The target was a protein from the TACK group of archaea that contains an NADH:ubiquinone oxidoreductase 30 kDa subunit domain, and the sequence used may cover just one domain. The site lay near its N-terminus and comprised a glutamate-rich helix, a loop and the strand that follows.

Target sequence: MGREEEVVEAVRGALGPKLLEGSIAKPGRVVLRVERGAHREAIKALRGRFGELHLFSIVGADLGDRLELTYNLWLYGPRLHVMLKVGIPIEKPEVETITDIVPGSTLYEREVYEMLGVVFKGHPNLRRLFLPEDWPEGVYPLRKGAKLEGVA

The binder was a 125-residue nanobody (VHH), for which no binding pose could initially be predicted with confidence.

Starting sequence: QVQLQESGGGLVQAGGSLRLSCAASGRTDGLLAMGWFRQAPGKEREFVATIIWLSGSTYYTDSVKGRFTISRDNAKNTVYLQMNSLKPDDTAVYYCAATRRIFANGMIPGKVDYWGQGTQVTVSS

Structure prediction before any mutation:
Amino acid sequence: MGREEEVVEAVRGALGPKLLEGSIAKPGRVVLRVERGAHREAIKALRGRFGELHLFSIVGADLGDRLELTYNLWLYGPRLHVMLKVGIPIEKPEVETITDIVPGSTLYEREVYEMLGVVFKGHPNLRRLFLPEDWPEGVYPLRKGAKLEGVA
Amino acid sequence: QVQLQESGGGLVQAGGSLRLSCAASGRTDGLLAMGWFRQAPGKEREFVATIIWLSGSTYYTDSVKGRFTISRDNAKNTVYLQMNSLKPDDTAVYYCAATRRIFANGMIPGKVDYWGQGTQVTVSS
């Protein structure tokens, strides 16, 4: 039984239609694209089925038609990497926080907030992290078409 | 690369039965699901049935539930579609499909990675 296939099927079983796409990118790497909000259920299901996991990054990207977050998880039991992807509308860039279930996500979510303007609903202290104090509010450096003229 | 070879199509009277087979060959490791789609003349290709390789879970379109059964033989990398109580509306080219990507109900035509060449099923009244 393939460990990667087992991971995909566990999330498919837990999420049903909220799993938008599951695949094995290469040996040891599973990619799961889920409905916004369902990333919380996916993380709980993975932990419940496979034990301890580690979130080692949250990567945000502006794809033009949407923002995309990738939650990079290491599953210690099966010893594999899960890339858990969530699409977020540009015009209302909000997503539920995972800080209540993965406390180590706190600073990753703040980084995404300041770089892309994603609001993590329920985050206990959502504020800028790395940008200078005089950085203009509402200017998100990783957005396509970011206007940086006032940042001098 | 995966090659899919269908067999078992043909002409049958309404109420009759046919069994389709699809053998997968090549790089079959990492396939997540196999299944069947069909395309009637003048219509778009539609989902019929899928079987999830690891769990054995099966999914069917509503119009075939209770009449069609999908099954697998993992040792032969083969899936079968047992079609009972056939109706003229089941007339179509039936395509075997396989994917390394999976969705809530198994497969979506635009996301199928491998297609067979198709086998004609014709149900006469």
């Amino acid at each position: 039984m393939g460990r990667e296939e087992e991971v995909v099927e566990a999330v498919r079983g837990a999420l049903g239609p909220k799993l938008l796409e599951g695949s094995i990118a290469k040996p040891g790497r599973v990619v799961l694209r889920v409905e916004r909000g369902a990333h919380r259920e996916a993380i709980k299901a993975l932990r419940g089925r496979f034990g301890e996991l580690h979130l080692f990054s949250i990567v945000g990207a502006d794809l033009g038609d949407r923002l995309e977050l990738t939650y990079n998880l290491w599953l210690y039991g099966p010893r594999l990497h899960v890339m858990l992807k969530v699409g977020i509308p540009i015009e209302k860039p909000e997503v539920e926080t995972i800080t209540d279930i993965v406390p180590g996500s706190t600073l990753y979510e703040r980084e995404v907030y300041e770089m892309l303007g994603v609001v993590f609903k329920g985050h206990p202290n959502l504020r800028r992290l790395f940008l200078p104090e005089d950085w203009p509010e509402g200017v998100y450096p990783l957005r396509k078409g970011a206007k940086l003229e006032g940042v001098a | 690369q995966v090659q899919l070879q269908e067999s078992g199509g043909g002409l049958v009277q309404a109420g009759g039965s046919l069994r389709l087979s699809c053998a997968a060959s090549g790089r079959t490791d990492g396939l997540l699901a196999m299944g069947w789609f069909r395309q009637a003349p003048g219509k778009e290709r539609e989902f019929v049935a899928t079987i999830i390789w690891l769990s054995g879970s099966t999914y069917y379109t509503d119009s075939v539930k209770g009449r069609f059964t999908i099954s697998r033989d993992n040792a032969k990398n083969t899936v079968y579609l047992q079609m009972n109580s056939l109706k003229p509306d089941d007339t179509a080219v039936y395509y075997c499909a396989a994917t390394r990507r999976i969705f809530a109900n198994g497969m979506i035509p635009g996301k199928v990675d491998y297609w067979g060449q198709g086998t004609q099923v014709t149900v006469s009244s």

All structures and binding outcomes here came from prediction, not from measurement. Residues are numbered sequentially along each chain, without an antibody numbering scheme. Each mutant was built on and compared with the parent sequence, meaning the best design up to that point.

A104P, in CDR3, left the binder's predicted hold on the target tighter. The model now settled into a credible pose, with Pro104 against the target's Leu20. Proline offers a nonpolar ring and restricts the backbone, and either property may have helped seat the loop. The mutation was carried forward.

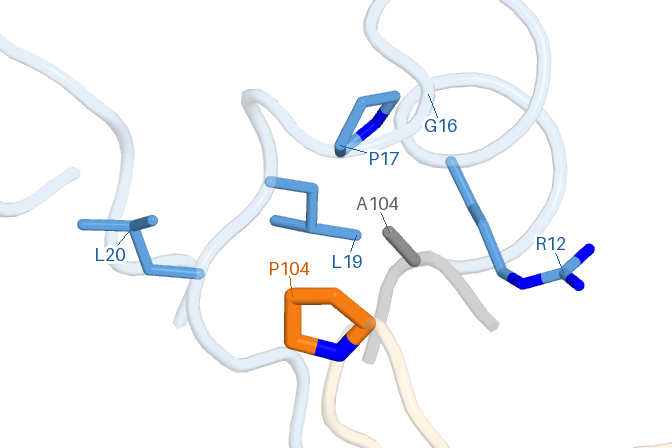
A104P near target Pro17, Leu19 and Leu20, with the old side chain gray, the new one orange and target residues blue. Only one of the repeated predictions is pictured each time, with dashes for its possible hydrogen bonds; the discussion ignores those that don't recur across predictions.

What G30S and R101I together did was greatly reduce predicted binding. In the parent sequence, Gly30 in CDR1 made a backbone hydrogen bond to the target's Glu5, and Arg101 in CDR3 rested on the target's Ser23. The mutant had no reliable pose, and neither mutation could be blamed individually. Both were dropped.

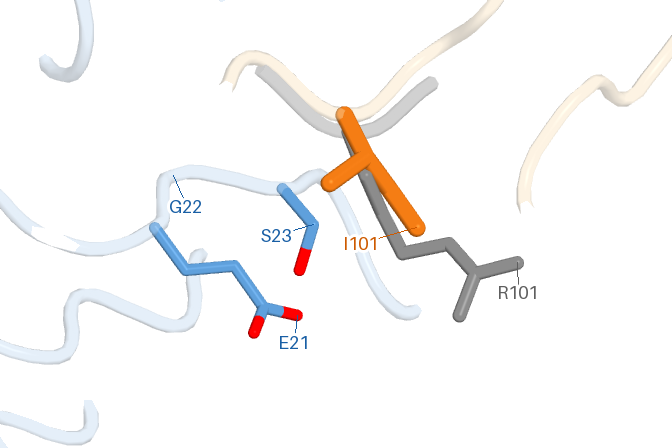
R101I beside target Glu21, Gly22 and Ser23.

The effect of I52H, in CDR2, on computed binding was about neutral. Ile52 had packed against Arg12 on the target helix, whereas histidine only grazed Arg12 and Glu9. That packing apparently mattered little at this stage, and Ile52 stayed.

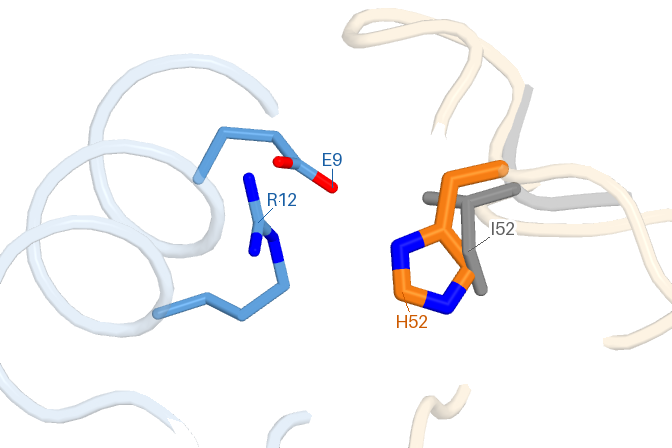
I52H with target Glu9 and Arg12.

I102L, in CDR3, loosened the modelled hold on the target. Ile102 had bridged the target's helix and strand, touching Val8, Arg12 and Gly22 while pairing its backbone with that of Gly22. With leucine, the pose became uncertain. The two side chains are the same size, so shape was the likely cause: isoleucine branches at the beta carbon, which suits an extended backbone. Leucine was not kept.

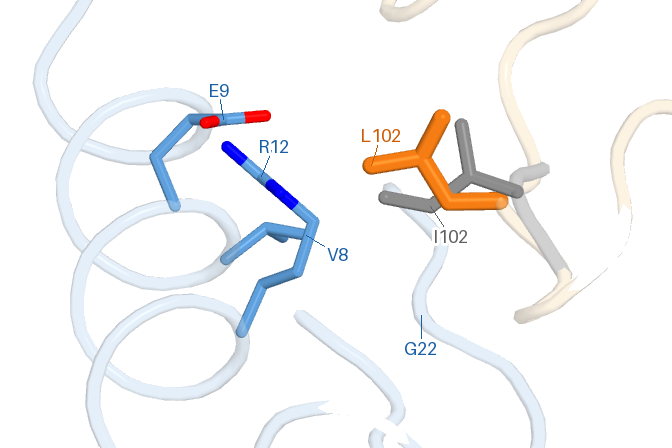
I102L among target Val8, Glu9, Arg12 and Gly22.

P104A with I108P, both in CDR3, basically left predicted binding as it was. The restored Ala104 lay against the target's Pro17 rather than Leu20, and position 108 made no lasting contact as either residue. Proline at 104 was therefore not the only route to a docked pose. Pro108 may have compensated by stiffening the loop, but it was never tried alone. The parent sequence stood.

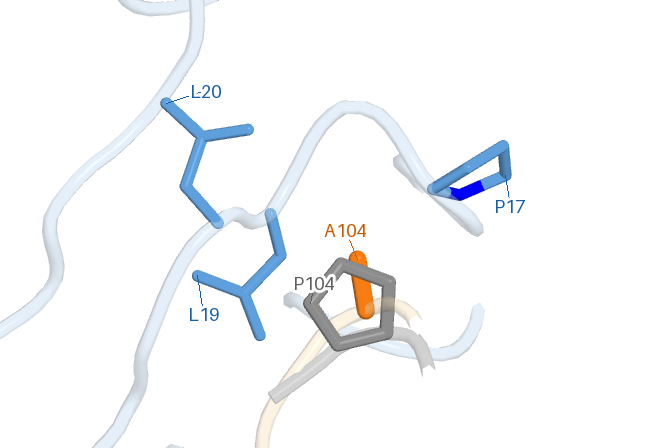
P104A next to target Pro17, Leu19 and Leu20.

For R100Y, in CDR3, the predicted effect was a reduction in binding. Arg100 had paired backbone to backbone with the target's Ile24, and the tyrosine mutant could not be placed with confidence. Tyrosine can make the same backbone bond, so the contacts did not explain the loss, though removing a positive charge near an acidic surface may have contributed. Arg100 was retained.

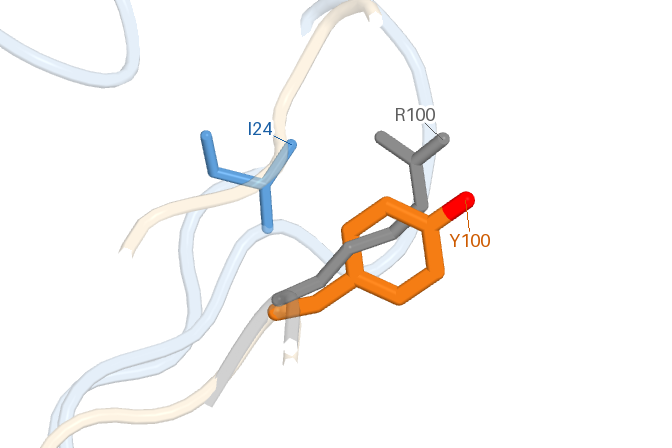
R100Y with target Ile24.

G30L left the computed grip about where it was. The binder gave up its backbone hydrogen bond to the target's Glu5, while Leu30 settled against the target's Ile24 and Pro27. Binder Arg100 also gained a hydrogen bond to the backbone of target Ala25. The gains and the loss seemed to cancel, and Gly30 remained.

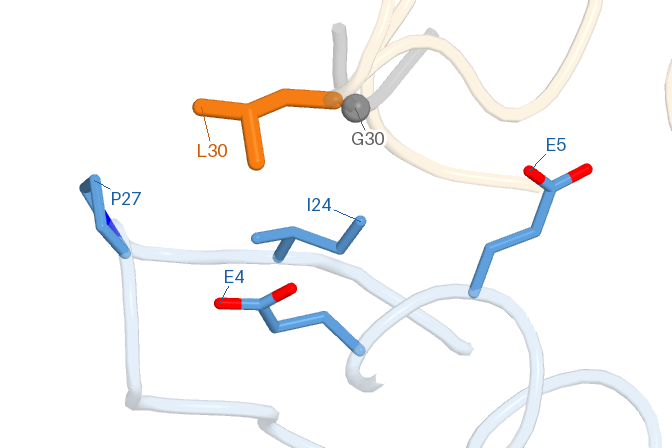
G30L near target Glu4, Glu5, Ile24 and Pro27.

What R101D did was weaken predicted binding. Arginine had lain on the target's Ser23, and with aspartate no dependable pose emerged. The mutation put a negative charge near the target's Glu21, so repulsion was a plausible cause. It was discarded.

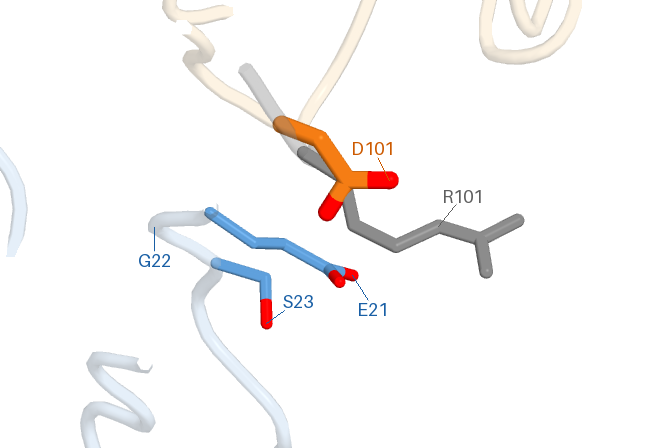
R101D alongside target Glu21, Gly22 and Ser23.

The effect of S57D, in CDR2, on modelled binding was an improvement. Ser57 had only brushed the target's Arg12, but Asp57 packed against it and formed a salt bridge. This arginine is a positive spot on an otherwise acidic helix, which probably explained why a carboxylate suited this position. S57D joined A104P in the parent sequence.

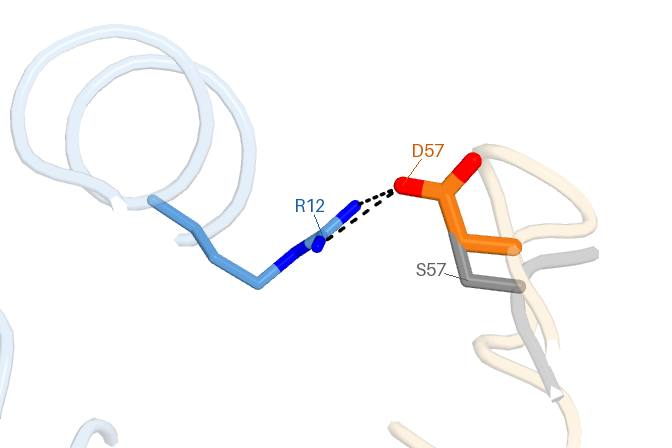
S57D with target Arg12.

D57W left the predicted hold far looser. The salt bridge disappeared, and tryptophan found no stable contact of its own. The rest of CDR2 changed partners too: Ile52 moved from the target's Arg12 to Glu9, and the backbones of Leu54 and Ser55 hydrogen-bonded to Glu9. These new contacts evidently did not make up for the disruption around Arg12, and Asp57 was kept.

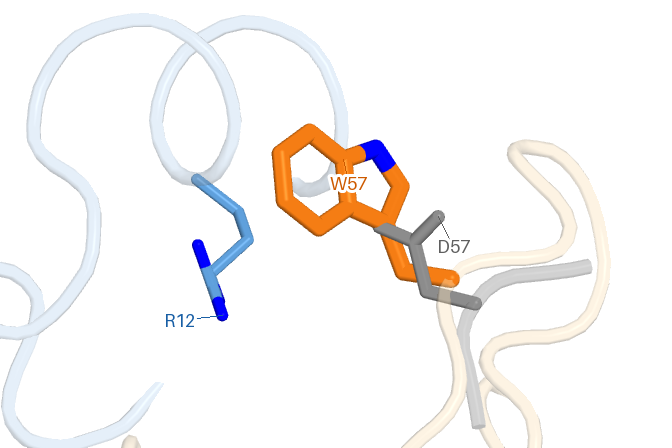
D57W with target Arg12.

I102V essentially left computed binding unchanged. Valine kept the backbone bond and the packing with the target's Gly22, but no longer reached Val8 or Arg12. Valine is also beta-branched, so its success relative to leucine suggested that branching mattered more than reach. With nothing gained, Ile102 stayed.

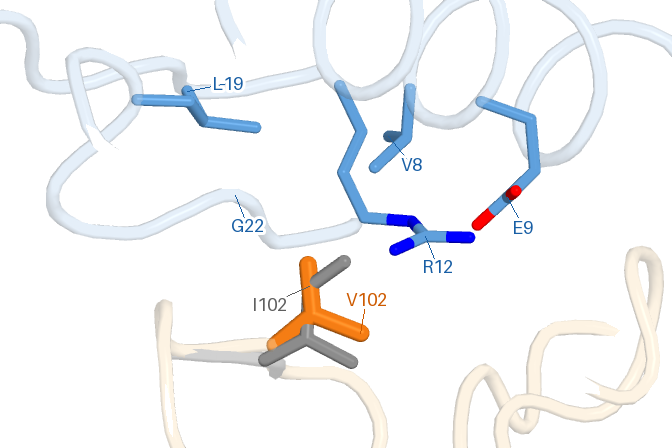
I102V among target Val8, Glu9, Arg12, Leu19 and Gly22.

The combined effect of R101K and I102L was a reduction in predicted binding. Where arginine had packed on the target's Ser23, Lys101 only skimmed Glu21, Gly22 and Ser23. Leu102 preserved the backbone bond to Gly22 but lost all of isoleucine's packing. Since I102L had already hurt an earlier parent sequence, it could have accounted for the decline, leaving lysine's share unknown. Neither was adopted.

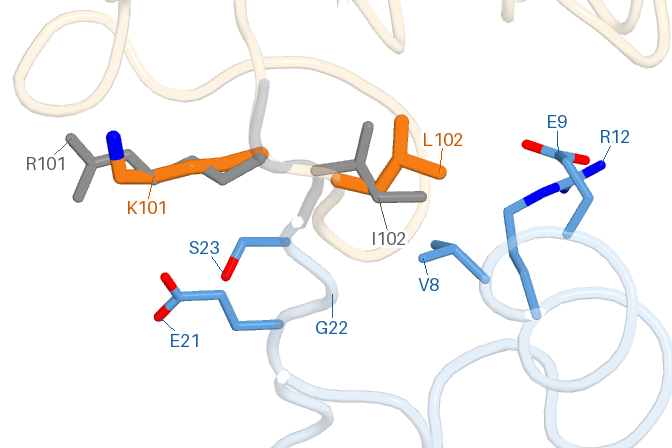
R101K and I102L with target Val8, Glu9, Arg12, Glu21, Gly22 and Ser23.

R101H tightened the binder's modelled hold. Histidine still packed on the target's Ser23 and added a hydrogen bond to Glu21, which also gained a salt bridge from binder Lys111. In exchange, binder Leu54 lost its packing on Glu6, and Ile102 its packing on Val8 and Gly22. The compact ring may have placed a donor near Glu21 while leaving room for the lysine. The mutation was carried forward.

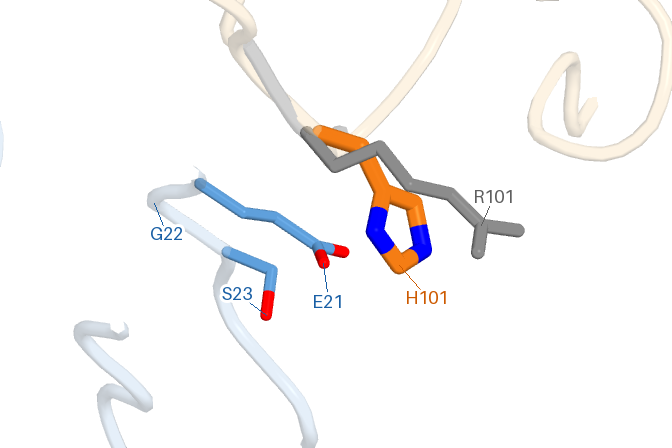
R101H beside target Glu21, Gly22 and Ser23.

What W53L in CDR2 and P109E in CDR3 did together was boost predicted binding. Trp53 had made no persistent contact, and Leu53 just reached the target's Met1, while position 109 had no steady partner before or after. Binder Leu54 regained its packing on the target's Glu6. Such small contact changes did not clearly explain the gain, which may have come from loop shape and could not be assigned to either mutation. Both entered the parent sequence.

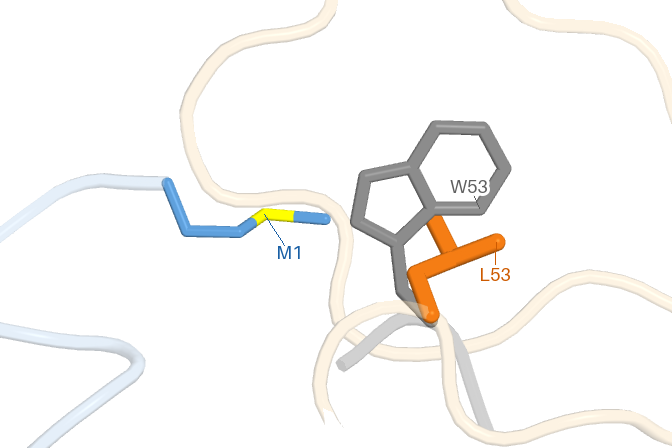
W53L with target Met1.

The computed effect of G30P was roughly neutral. Proline, which has no backbone NH, lost the hydrogen bond to the target's Glu5 and leaned on Ile24 instead. As with leucine, nonpolar contact appeared to stand in for that bond. Gly30 was retained.

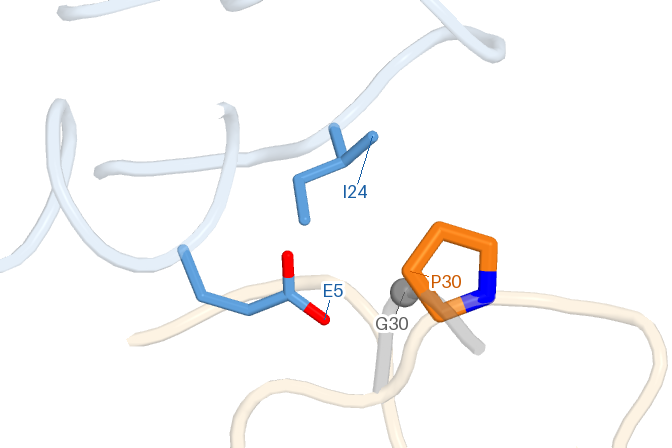
G30P near target Glu5 and Ile24.

The best design overall carried W53L, S57D, R101H, A104P and P109E. It was predicted to bind far better than the starting nanobody, with a confidently modelled interface.

Final sequence: QVQLQESGGGLVQAGGSLRLSCAASGRTDGLLAMGWFRQAPGKEREFVATIILLSGDTYYTDSVKGRFTISRDNAKNTVYLQMNSLKPDDTAVYYCAATRHIFPNGMIEGKVDYWGQGTQVTVSS

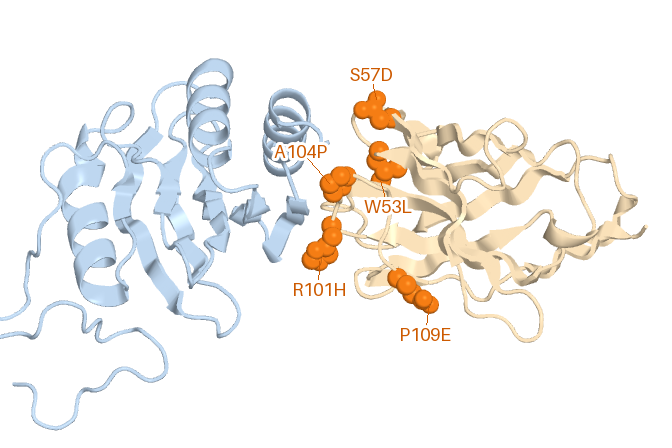
The final complex, with the target pale blue, the binder pale orange and side chains that differ from the start as orange spheres.

Overall, the predictions favored a binder that held both the helix and the strand. On the helix, the target's Arg12 called for an acidic partner, Asp57, supported by hydrogen bonds from Ser55 and Tyr59 and packing from Ile52. Binder Leu54 covered the start of the helix, and Leu32 spanned helix and strand.

On the strand, binder positions 100 and 102 paired with the backbones of target Ile24 and Gly22, with arginine preferred at 100 and a beta-branched residue at 102. The target's Glu21 was best met by a hydrogen-bond donor and a positive charge, His101 and Lys111, with Phe103 packed alongside. A small nonpolar residue at 104, proline in the best design, suited target Pro17 and Leu20, while position 30 accepted glycine, leucine or proline. The predictions argued against tryptophan at 57, tyrosine at 100, aspartate at 101, leucine at 102, and the combination of Ser30 with Ile101.